The starting design is a 65-residue minibinder that lays helices 1 and 3 against a helical surface of its target, the prefoldin alpha subunit from Blastocladiales.

Target: MAEAAFQKMLEEIQAKSSEYNRQLVQVRTQIQLKERERKVSEIQIRELEAAGTKTNTFVSVGKMFLQMPQPTIVNQLQMKVASLADDVAVLTKKQAYLVKSVADCQSALNEAIKQMQSA

Starting design: MNESQRLMIGIMRKLLLMLLANPNAKASPAEIREMLDRADRVYASGDVEEYRRFKSDLVSFMLSQ

This is the structural model for those sequences.
């Protein structure tokens, strides 16, 4: 009877580890996607600012009323970059938790296996 | 071989089956299946000395993964 309880414990540890690994794959994929999107948006900001600097140096004096499309787009992209960075920070904390949880499951499994040796 | 030892062989087989399903295992599937075959031979023979050697080898094998 103690052997059956021991077997259930091993199965539960492995099931937890498998579930944590599944979530870890999902979190890593989400981080990769958001980092790619952030980098694209940063490139777009640099391109718009470079183009605007060349054009707006001449037009800024005469085009105060026409500034809203480009400054609005750059501001929206800057807000998007900040939001993506916040999303990655949250996901990175979850990733660290999941990595630790998997390591804890492995440690628990190793300790149980060592107890087999003394039994 | 007593009933407790036979049940322990079942537990050891379960551990090997879980390892066989693990894509990150260091051991090859062939090595794991050899250990499974050895578990079955020990169970069939009922030899206590073979059981003790197998259990020791299994523990070392699993802890190296």
């Amino acid at each position: 009877m103690a052997e059956a309880a021991f077997q259930k414990m091993l199965e539960e540890i492995q099931a937890k580890s498998s579930e944590y690994n599944r979530q870890l794959v999902q979190v890593r994929t989400q981080i990769q996607l958001k980092e790619r999107e952030r980098k694209v948006s940063e490139i777009q900001i640099r391109e718009l600012e470079a183009a605007g600097t060349k054009t707006n140096t001449f037009v800024s004096v005469g085009k105060m009323f026409l500034q809203m499309p480009q400054p609005t787009i750059v501001n929206q992209l800057q807000m998007k970059v900040a939001s993506l960075a916040d999303d990655v920070a949250v996901l990175t904390k979850k990733q660290a938790y999941l990595v630790k949880s998997v390591a804890d499951c492995q440690s628990a499994l190793n300790e149980a296996i060592k107890q087999m040796q003394s039994a | 071989m007593n009933e407790s030892q036979r049940l322990m062989i079942g537990i050891m087989r379960k551990l090997l089956l879980m390892l066989l399903a693990n894509p990150n295992a260091k051991a090859s599937p062939a090595e794991i299946r050899e250990m499974l075959d050895r578990a079955d031979r020990v169970y069939a023979s009922g030899d206590v000395e073979e059981y003790r050697r197998f259990k020791s080898d299994l523990v070392s094998f699993m802890l190296s993964q």

On helix 1, binder Met8, Met12 and Leu15 gather around target Met116, while binder Ile11 touches target Glu3 and Phe6. On helix 3, binder Val59, Met62 and Leu63 meet target Ile113. All structures and effects on binding here are computed, not measured in a laboratory. Each variant edits the binder and is compared with the best design so far.

## Variant 1

Is phenylalanine in place of Leu63 bad news for binding?

Prediction: Yes, binding suffers. Leucine rests against target Asn110, Ile113 and Lys114, whereas the variant cannot be placed reliably. The larger ring may fit poorly in this version of the interface. The starting design stays.

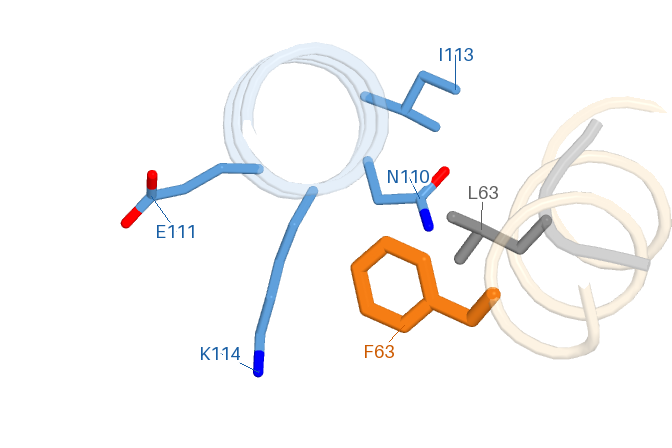
Phenylalanine in place of Leu63 near target Asn110, Ile113 and Lys114, with the old side chain gray, the new one orange and target residues blue. Only one of the repeated predictions is pictured each time, with dashes for its possible hydrogen bonds; the discussion ignores those that don't recur across predictions.

## Variant 2

What do histidine in place of Ser4, alanine in place of Leu15, isoleucine in place of Met18 and phenylalanine in place of Leu63 do to affinity?

Prediction: They raise it, and all four carry forward. His4 keeps serine's hydrogen bond to target Glu3 and adds packing. Ala15 touches target Ile113 instead of Leu10 and Met116. Ile18 reaches target Leu10 and Leu109 as well as Gln14, and Phe63 lies against target Asn110 and Lys114.

Binder Met8 and Ile11 gain hydrophobic contacts, while binder Lys14 loses its salt bridge to target Glu11. The smaller Ala15 may let the helices settle in a way that accommodates Phe63, but no single edit can take the credit.

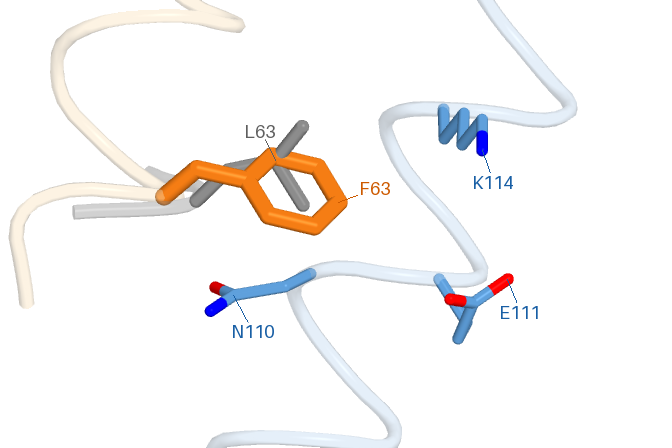
Phenylalanine in place of Leu63 near target Asn110 and Lys114, with the old binder overlaid on the new pose.

## Variant 3

Do arginine in place of Lys14, leucine in place of Ile18, aspartate in place of Pro23 and leucine in place of Phe63 help or harm binding?

Prediction: They harm it greatly and are dropped. The original residues touch target Gln7, Leu10, Asn21, Leu109 and Lys114, among others. No dependable complex emerges after the edits, so the contacts cannot identify the cause.

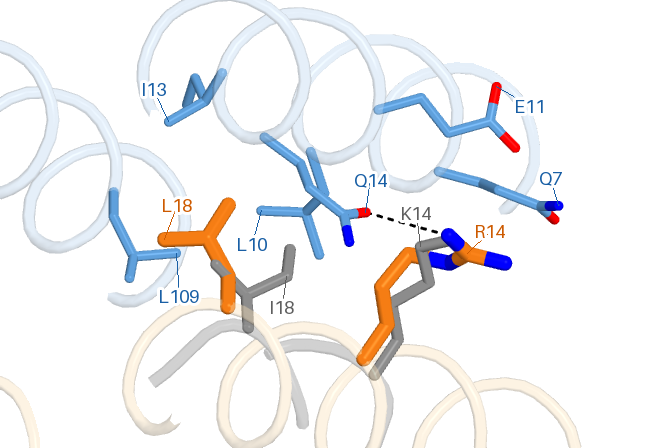
Leucine in place of Ile18 and arginine in place of Lys14, near target Leu10, Gln14 and Leu109.

## Variant 4

Do leucine in place of Ala15, methionine in place of Ile18 and leucine in place of Phe63 hurt binding?

Prediction: Yes, they hurt it, so variant 2 stands. These reversions restore binder Lys14's salt bridge to target Glu11, but position 18 loses target Leu10 and Leu109, and binder Met8 and Ile11 lose target Phe6 and Met116, respectively. Hydrophobic packing seems to matter more here than the charge pair. His4 remains, so it cannot explain the whole earlier gain.

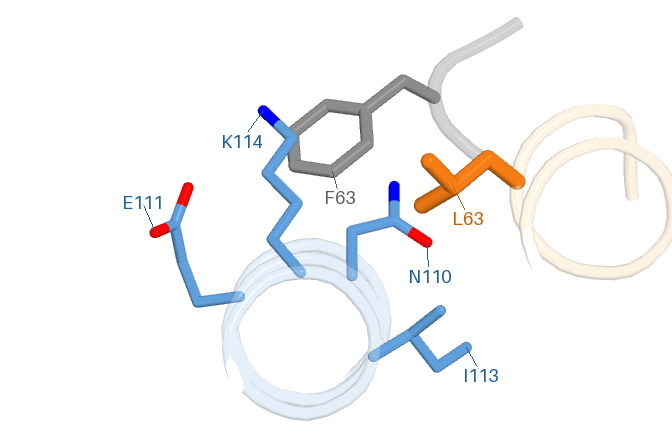
Leucine in place of Phe63, near target Asn110, Ile113 and Lys114.

## Variant 5

Does histidine in place of Met12 make a stronger binder, a weaker binder or no change?

Prediction: A much weaker binder, so Met12 stays. Its flexible, nonpolar chain suits target Met116. With histidine there is no trustworthy pose, perhaps because a rigid, polar ring fits badly among the present neighbors.

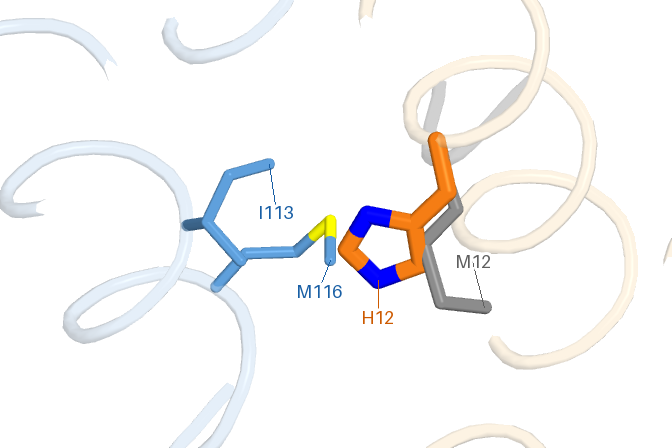
Histidine in place of Met12, overlaid on the earlier pose near target Ile113 and Met116.

## Variant 6

Is alanine in place of Met62 bad news for binding?

Prediction: No, good news: binding rises, making this the best design so far. Methionine touches target Leu109 and Ile113, with a backbone hydrogen bond to target Asn110. Alanine keeps only the Ile113 contact, while binder Ala15 gains target Leu10. Less bulk may ease the fit in this setting, though the contacts alone do not explain the gain.

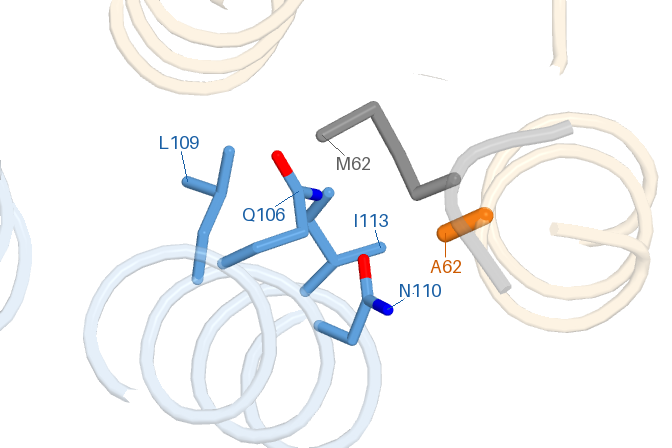
Alanine in place of Met62, near target Leu109, Asn110 and Ile113.

## Variant 7

What happens to affinity with tryptophan in place of Lys14, tyrosine in place of Ala15, alanine in place of Asn22 and leucine in place of Lys55?

Prediction: It falls sharply, and variant 6 stands. No convincing complex forms. Two large rings may crowd target Leu10, which Lys14 and Ala15 both touch. The edits also remove side chains that hydrogen-bond to target Gln106 and the backbone of target Gln117 and Ala119.

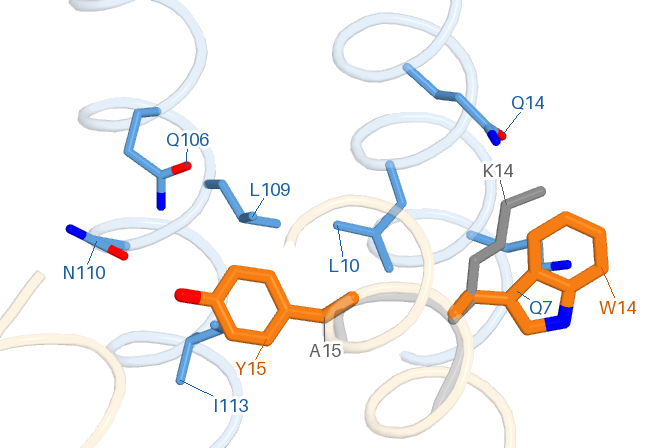
Tryptophan in place of Lys14 and tyrosine in place of Ala15, overlaid on the earlier pose near target Leu10 and Ile113.

## Variant 8

Is binding helped or harmed by arginine in place of His4, phenylalanine in place of Ile11, tryptophan in place of Ile18 and methionine in place of Asn22?

Prediction: Badly harmed, and none is kept. Between them, the isoleucines cover target Phe6, Leu10, Leu109 and Met116, where aromatic rings may be too bulky. His4 and Asn22 supply hydrogen bonds to target Glu3 and Gln106. The variant's own placement is uncertain.

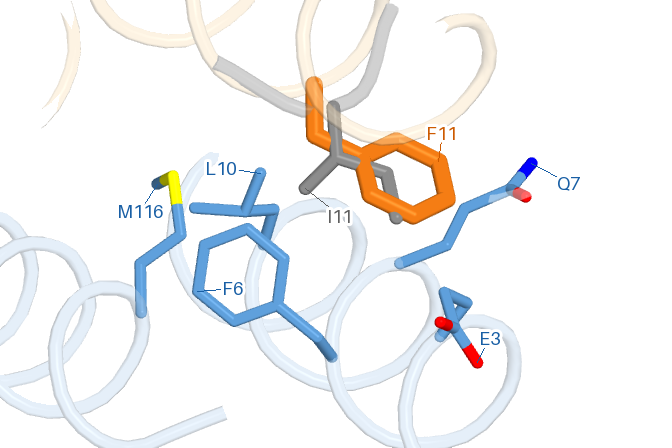
Phenylalanine in place of Ile11, near target Phe6, Leu10 and Met116.

## Variant 9

Do isoleucine in place of His4, tyrosine in place of Leu7, valine in place of Ile18 and serine in place of Phe63 hurt binding?

Prediction: Yes, severely, so they are discarded. His4 and Leu7 both touch target Glu3, and isoleucine's side chain cannot hydrogen-bond to it. Valine and serine may cover less of target Leu109 and Lys114, though no reliable pose confirms this.

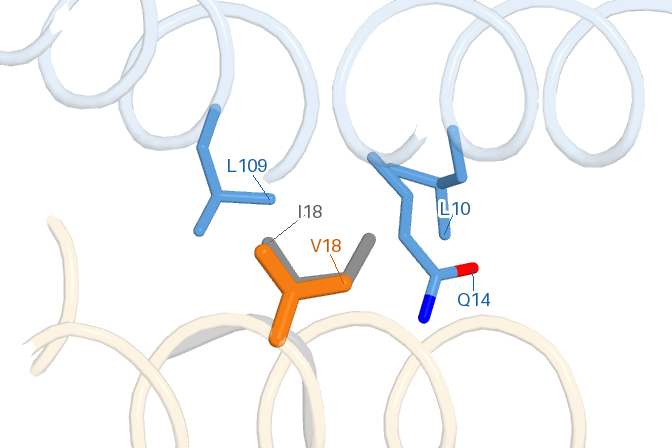
Valine in place of Ile18, overlaid on the earlier pose near target Leu10, Gln14 and Leu109.

## Variant 10

With histidine in place of Met12, isoleucine in place of Leu58 and methionine in place of Ala62, is the binder stronger, weaker or unchanged?

Prediction: Far weaker, leaving variant 6 in place. Met12 touches target Met116, while Leu58 and Ala62 meet target Ile113. Reshaping all three may disturb this hydrophobic patch, but the new contacts cannot be established.

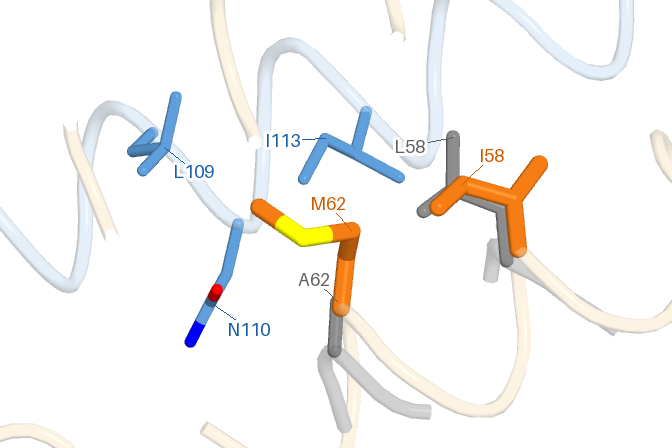
Methionine in place of Ala62 and isoleucine in place of Leu58, overlaid on the earlier pose near target Leu109 and Ile113.

## Variant 11

Are leucine in place of Ala15, proline in place of Ile18 and leucine in place of Phe63 bad news for binding?

Prediction: Yes, binding suffers heavily, and the edits are dropped. The binder finds no clear seat. Proline removes the isoleucine that spans target Leu10 and Leu109 and, lacking a backbone amide hydrogen, may also distort helix 1.

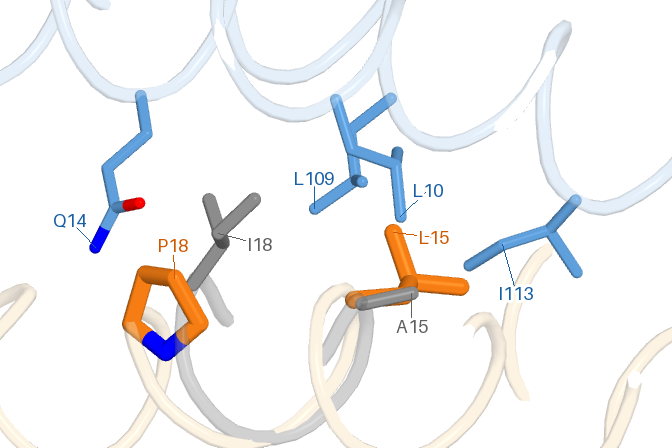
Leucine in place of Ala15 and proline in place of Ile18, overlaid on the earlier pose near target Leu10, Leu109 and Ile113.

## Variant 12

What do histidine in place of Met12, glutamine in place of Pro23 and methionine in place of Ala62 do to affinity?

Prediction: They raise it, giving a new best design so far. Pro23 only grazes target Asn21, whereas Gln23 makes a backbone hydrogen bond to it and lies against target Asn21, Leu24 and Val25. His12 keeps the contact with target Met116 and adds a hydrogen bond to target Gln117. Met62 trades target Ile113 for Leu109 and a backbone hydrogen bond to target Asn110.

Variant 10 also has His12 and Met62, so the difference lies in gaining Gln23, keeping Leu58, or both. The loop's wider grip may support a pose that suits histidine.

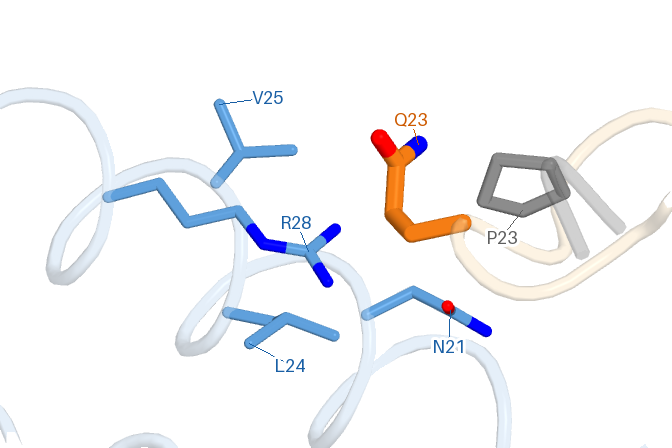
Glutamine in place of Pro23, near target Asn21, Leu24, Val25 and Arg28.

## Variant 13

Do serine in place of Leu7, arginine in place of Met8, glycine in place of Ala15 and isoleucine in place of Leu19 help or harm binding?

Prediction: They harm it greatly, and variant 12 stands. The binder adopts a different pose, with none of the new residues holding a steady target contact. Arginine's charge probably suits target Phe6 and Met116 less well than methionine does, and glycine may loosen the helix.

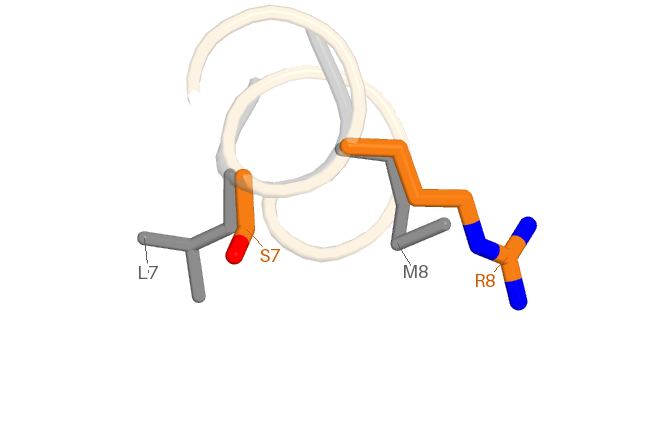
Arginine in place of Met8 and serine in place of Leu7, with the old binder overlaid on the new pose and no target residue near enough to draw.

## Variant 14

Does proline in place of Lys55 hurt binding?

Prediction: Yes, badly, so lysine stays. It leans on target Gln117, while the proline variant has no credible bound arrangement. Disruption of helix 3 probably matters more than that lost contact.

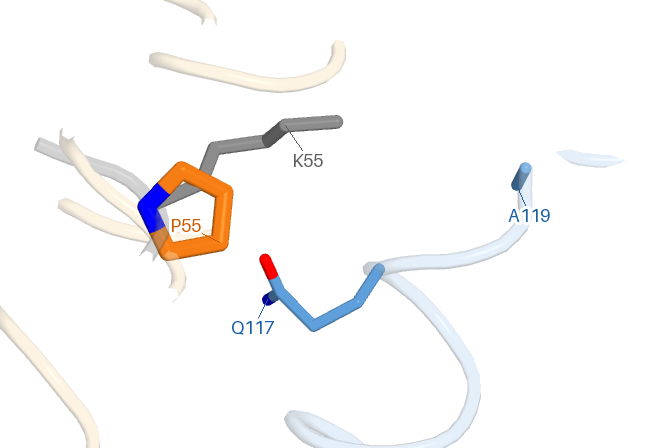
Proline in place of Lys55, overlaid on the earlier pose near target Gln117 and Ala119.

## Variant 15

Do valine in place of Ile11, arginine in place of Ile18, phenylalanine in place of Asn22 and asparagine in place of Gln23 give a stronger binder, a weaker one or no change?

Prediction: A much weaker one, which is set aside. Its pose is unresolved. Arginine may bring charge to where Ile18 meets target Leu10 and Leu109, and phenylalanine cannot reproduce Asn22's hydrogen bond to target Gln106.

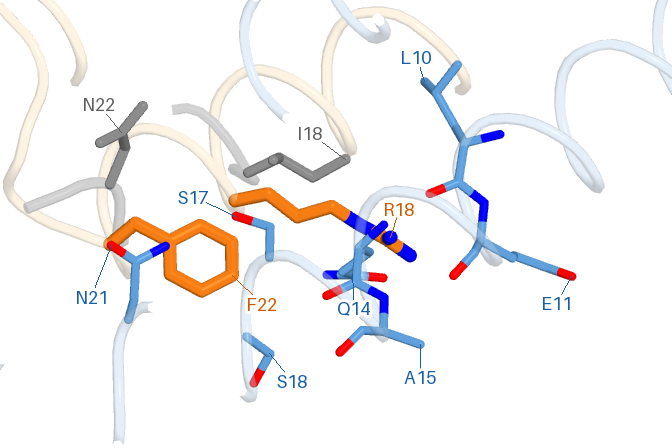
Arginine in place of Ile18 and phenylalanine in place of Asn22, overlaid on the earlier pose near target Leu10, Gln14 and Asn21.

## Variant 16

Are methionine in place of Lys14, isoleucine in place of Ala15 and lysine in place of Leu19 bad news for binding?

Prediction: Yes, binding drops steeply, and none carries forward. The variant does not dock convincingly. Methionine gives up lysine's hydrogen bond to target Gln14, and isoleucine may overfill alanine's space beside target Leu109 and Ile113. Leu19 only brushes target Gln106.

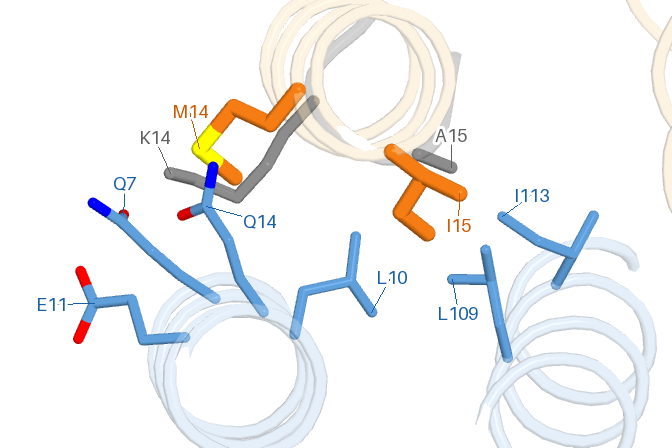
Methionine in place of Lys14 and isoleucine in place of Ala15, overlaid on the earlier pose near target Gln14, Leu109 and Ile113.

## Variant 17

What happens to affinity with leucine in place of Ala15, aspartate in place of Asn22 and proline in place of Gln23?

Prediction: It is greatly reduced, so variant 12 remains. Leucine adds bulk near target Ile113, aspartate puts a charge on the partner of target Gln106, and proline removes the side chain reaching target Leu24 and Val25. Without a dependable pose, their shares in the loss are unclear.

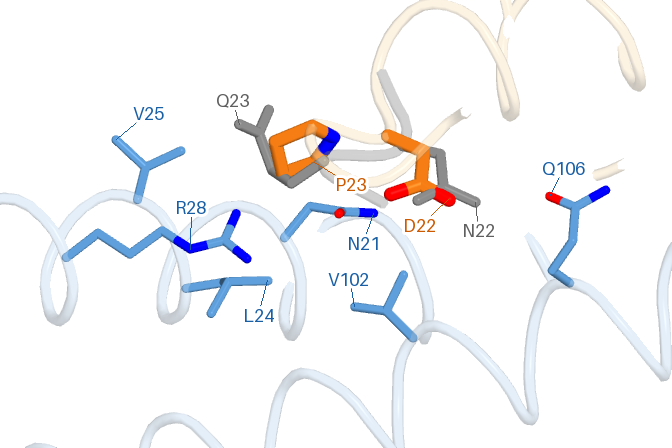
Proline in place of Gln23 and aspartate in place of Asn22, overlaid on the earlier pose near target Asn21, Leu24 and Gln106.

## Variant 18

Do tryptophan in place of Met8, isoleucine in place of His12, methionine in place of Lys14 and serine in place of Lys55 help or harm binding?

Prediction: They harm it severely and are not kept. The complex is poorly defined. Tryptophan may crowd Met8's place against target Phe6 and Met116, while replacing His12 and Lys14 removes the hydrogen-bond partners of target Gln117 and Gln14.

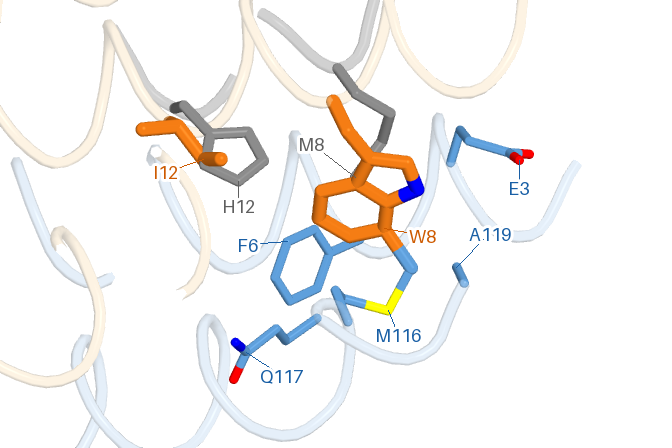
Tryptophan in place of Met8 and isoleucine in place of His12, near target Phe6, Met116 and Gln117.

## What this target wants

The best design overall is variant 12, with a confidently modelled interface and far better predicted binding than the start. It differs from the start at His4, His12, Ala15, Ile18, Gln23 and Phe63.

Final design: MNEHQRLMIGIHRKALLILLANQNAKASPAEIREMLDRADRVYASGDVEEYRRFKSDLVSFMFSQ

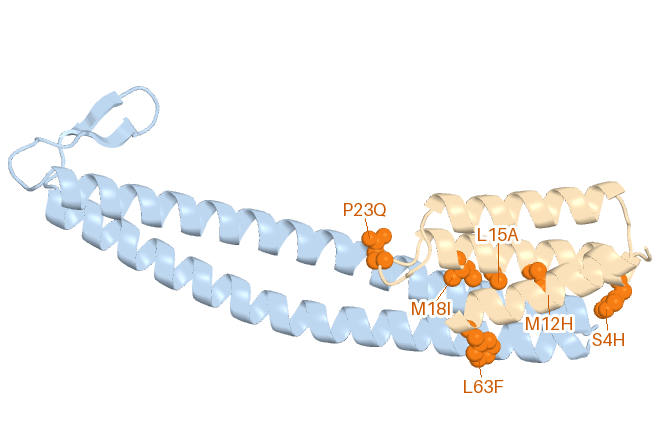
The final complex, with the target pale blue, the binder pale orange and side chains that differ from the start as orange spheres.

The predictions favor a hydrophobic center of moderate bulk: binder Met8 and Ile11 against target Phe6 and Met116, binder Ile18 across target Leu10 and Leu109, and a small alanine at binder position 15. Around it they favor hydrogen-bonding residues, with binder His4, Lys14, Asn22 and Gln23 meeting target Glu3, Gln14, Gln106 and Asn21, respectively. On helix 3, binder Lys55 and Val59 rest on target Gln117, and binder Met62 and Phe63 cover target Leu109, Asn110 and Lys114.

Some preferences depend on context. Binder His12 and Phe63 each lower predicted binding alone yet belong to favored combinations, and position 62 takes alanine or methionine according to the accompanying edits.

The predictions disfavor proline within the binder's helices, charge or large rings in its hydrophobic center, and loss of its polar loop contacts. Most of that evidence comes from grouped edits, so it applies more firmly to those combinations than to any one residue.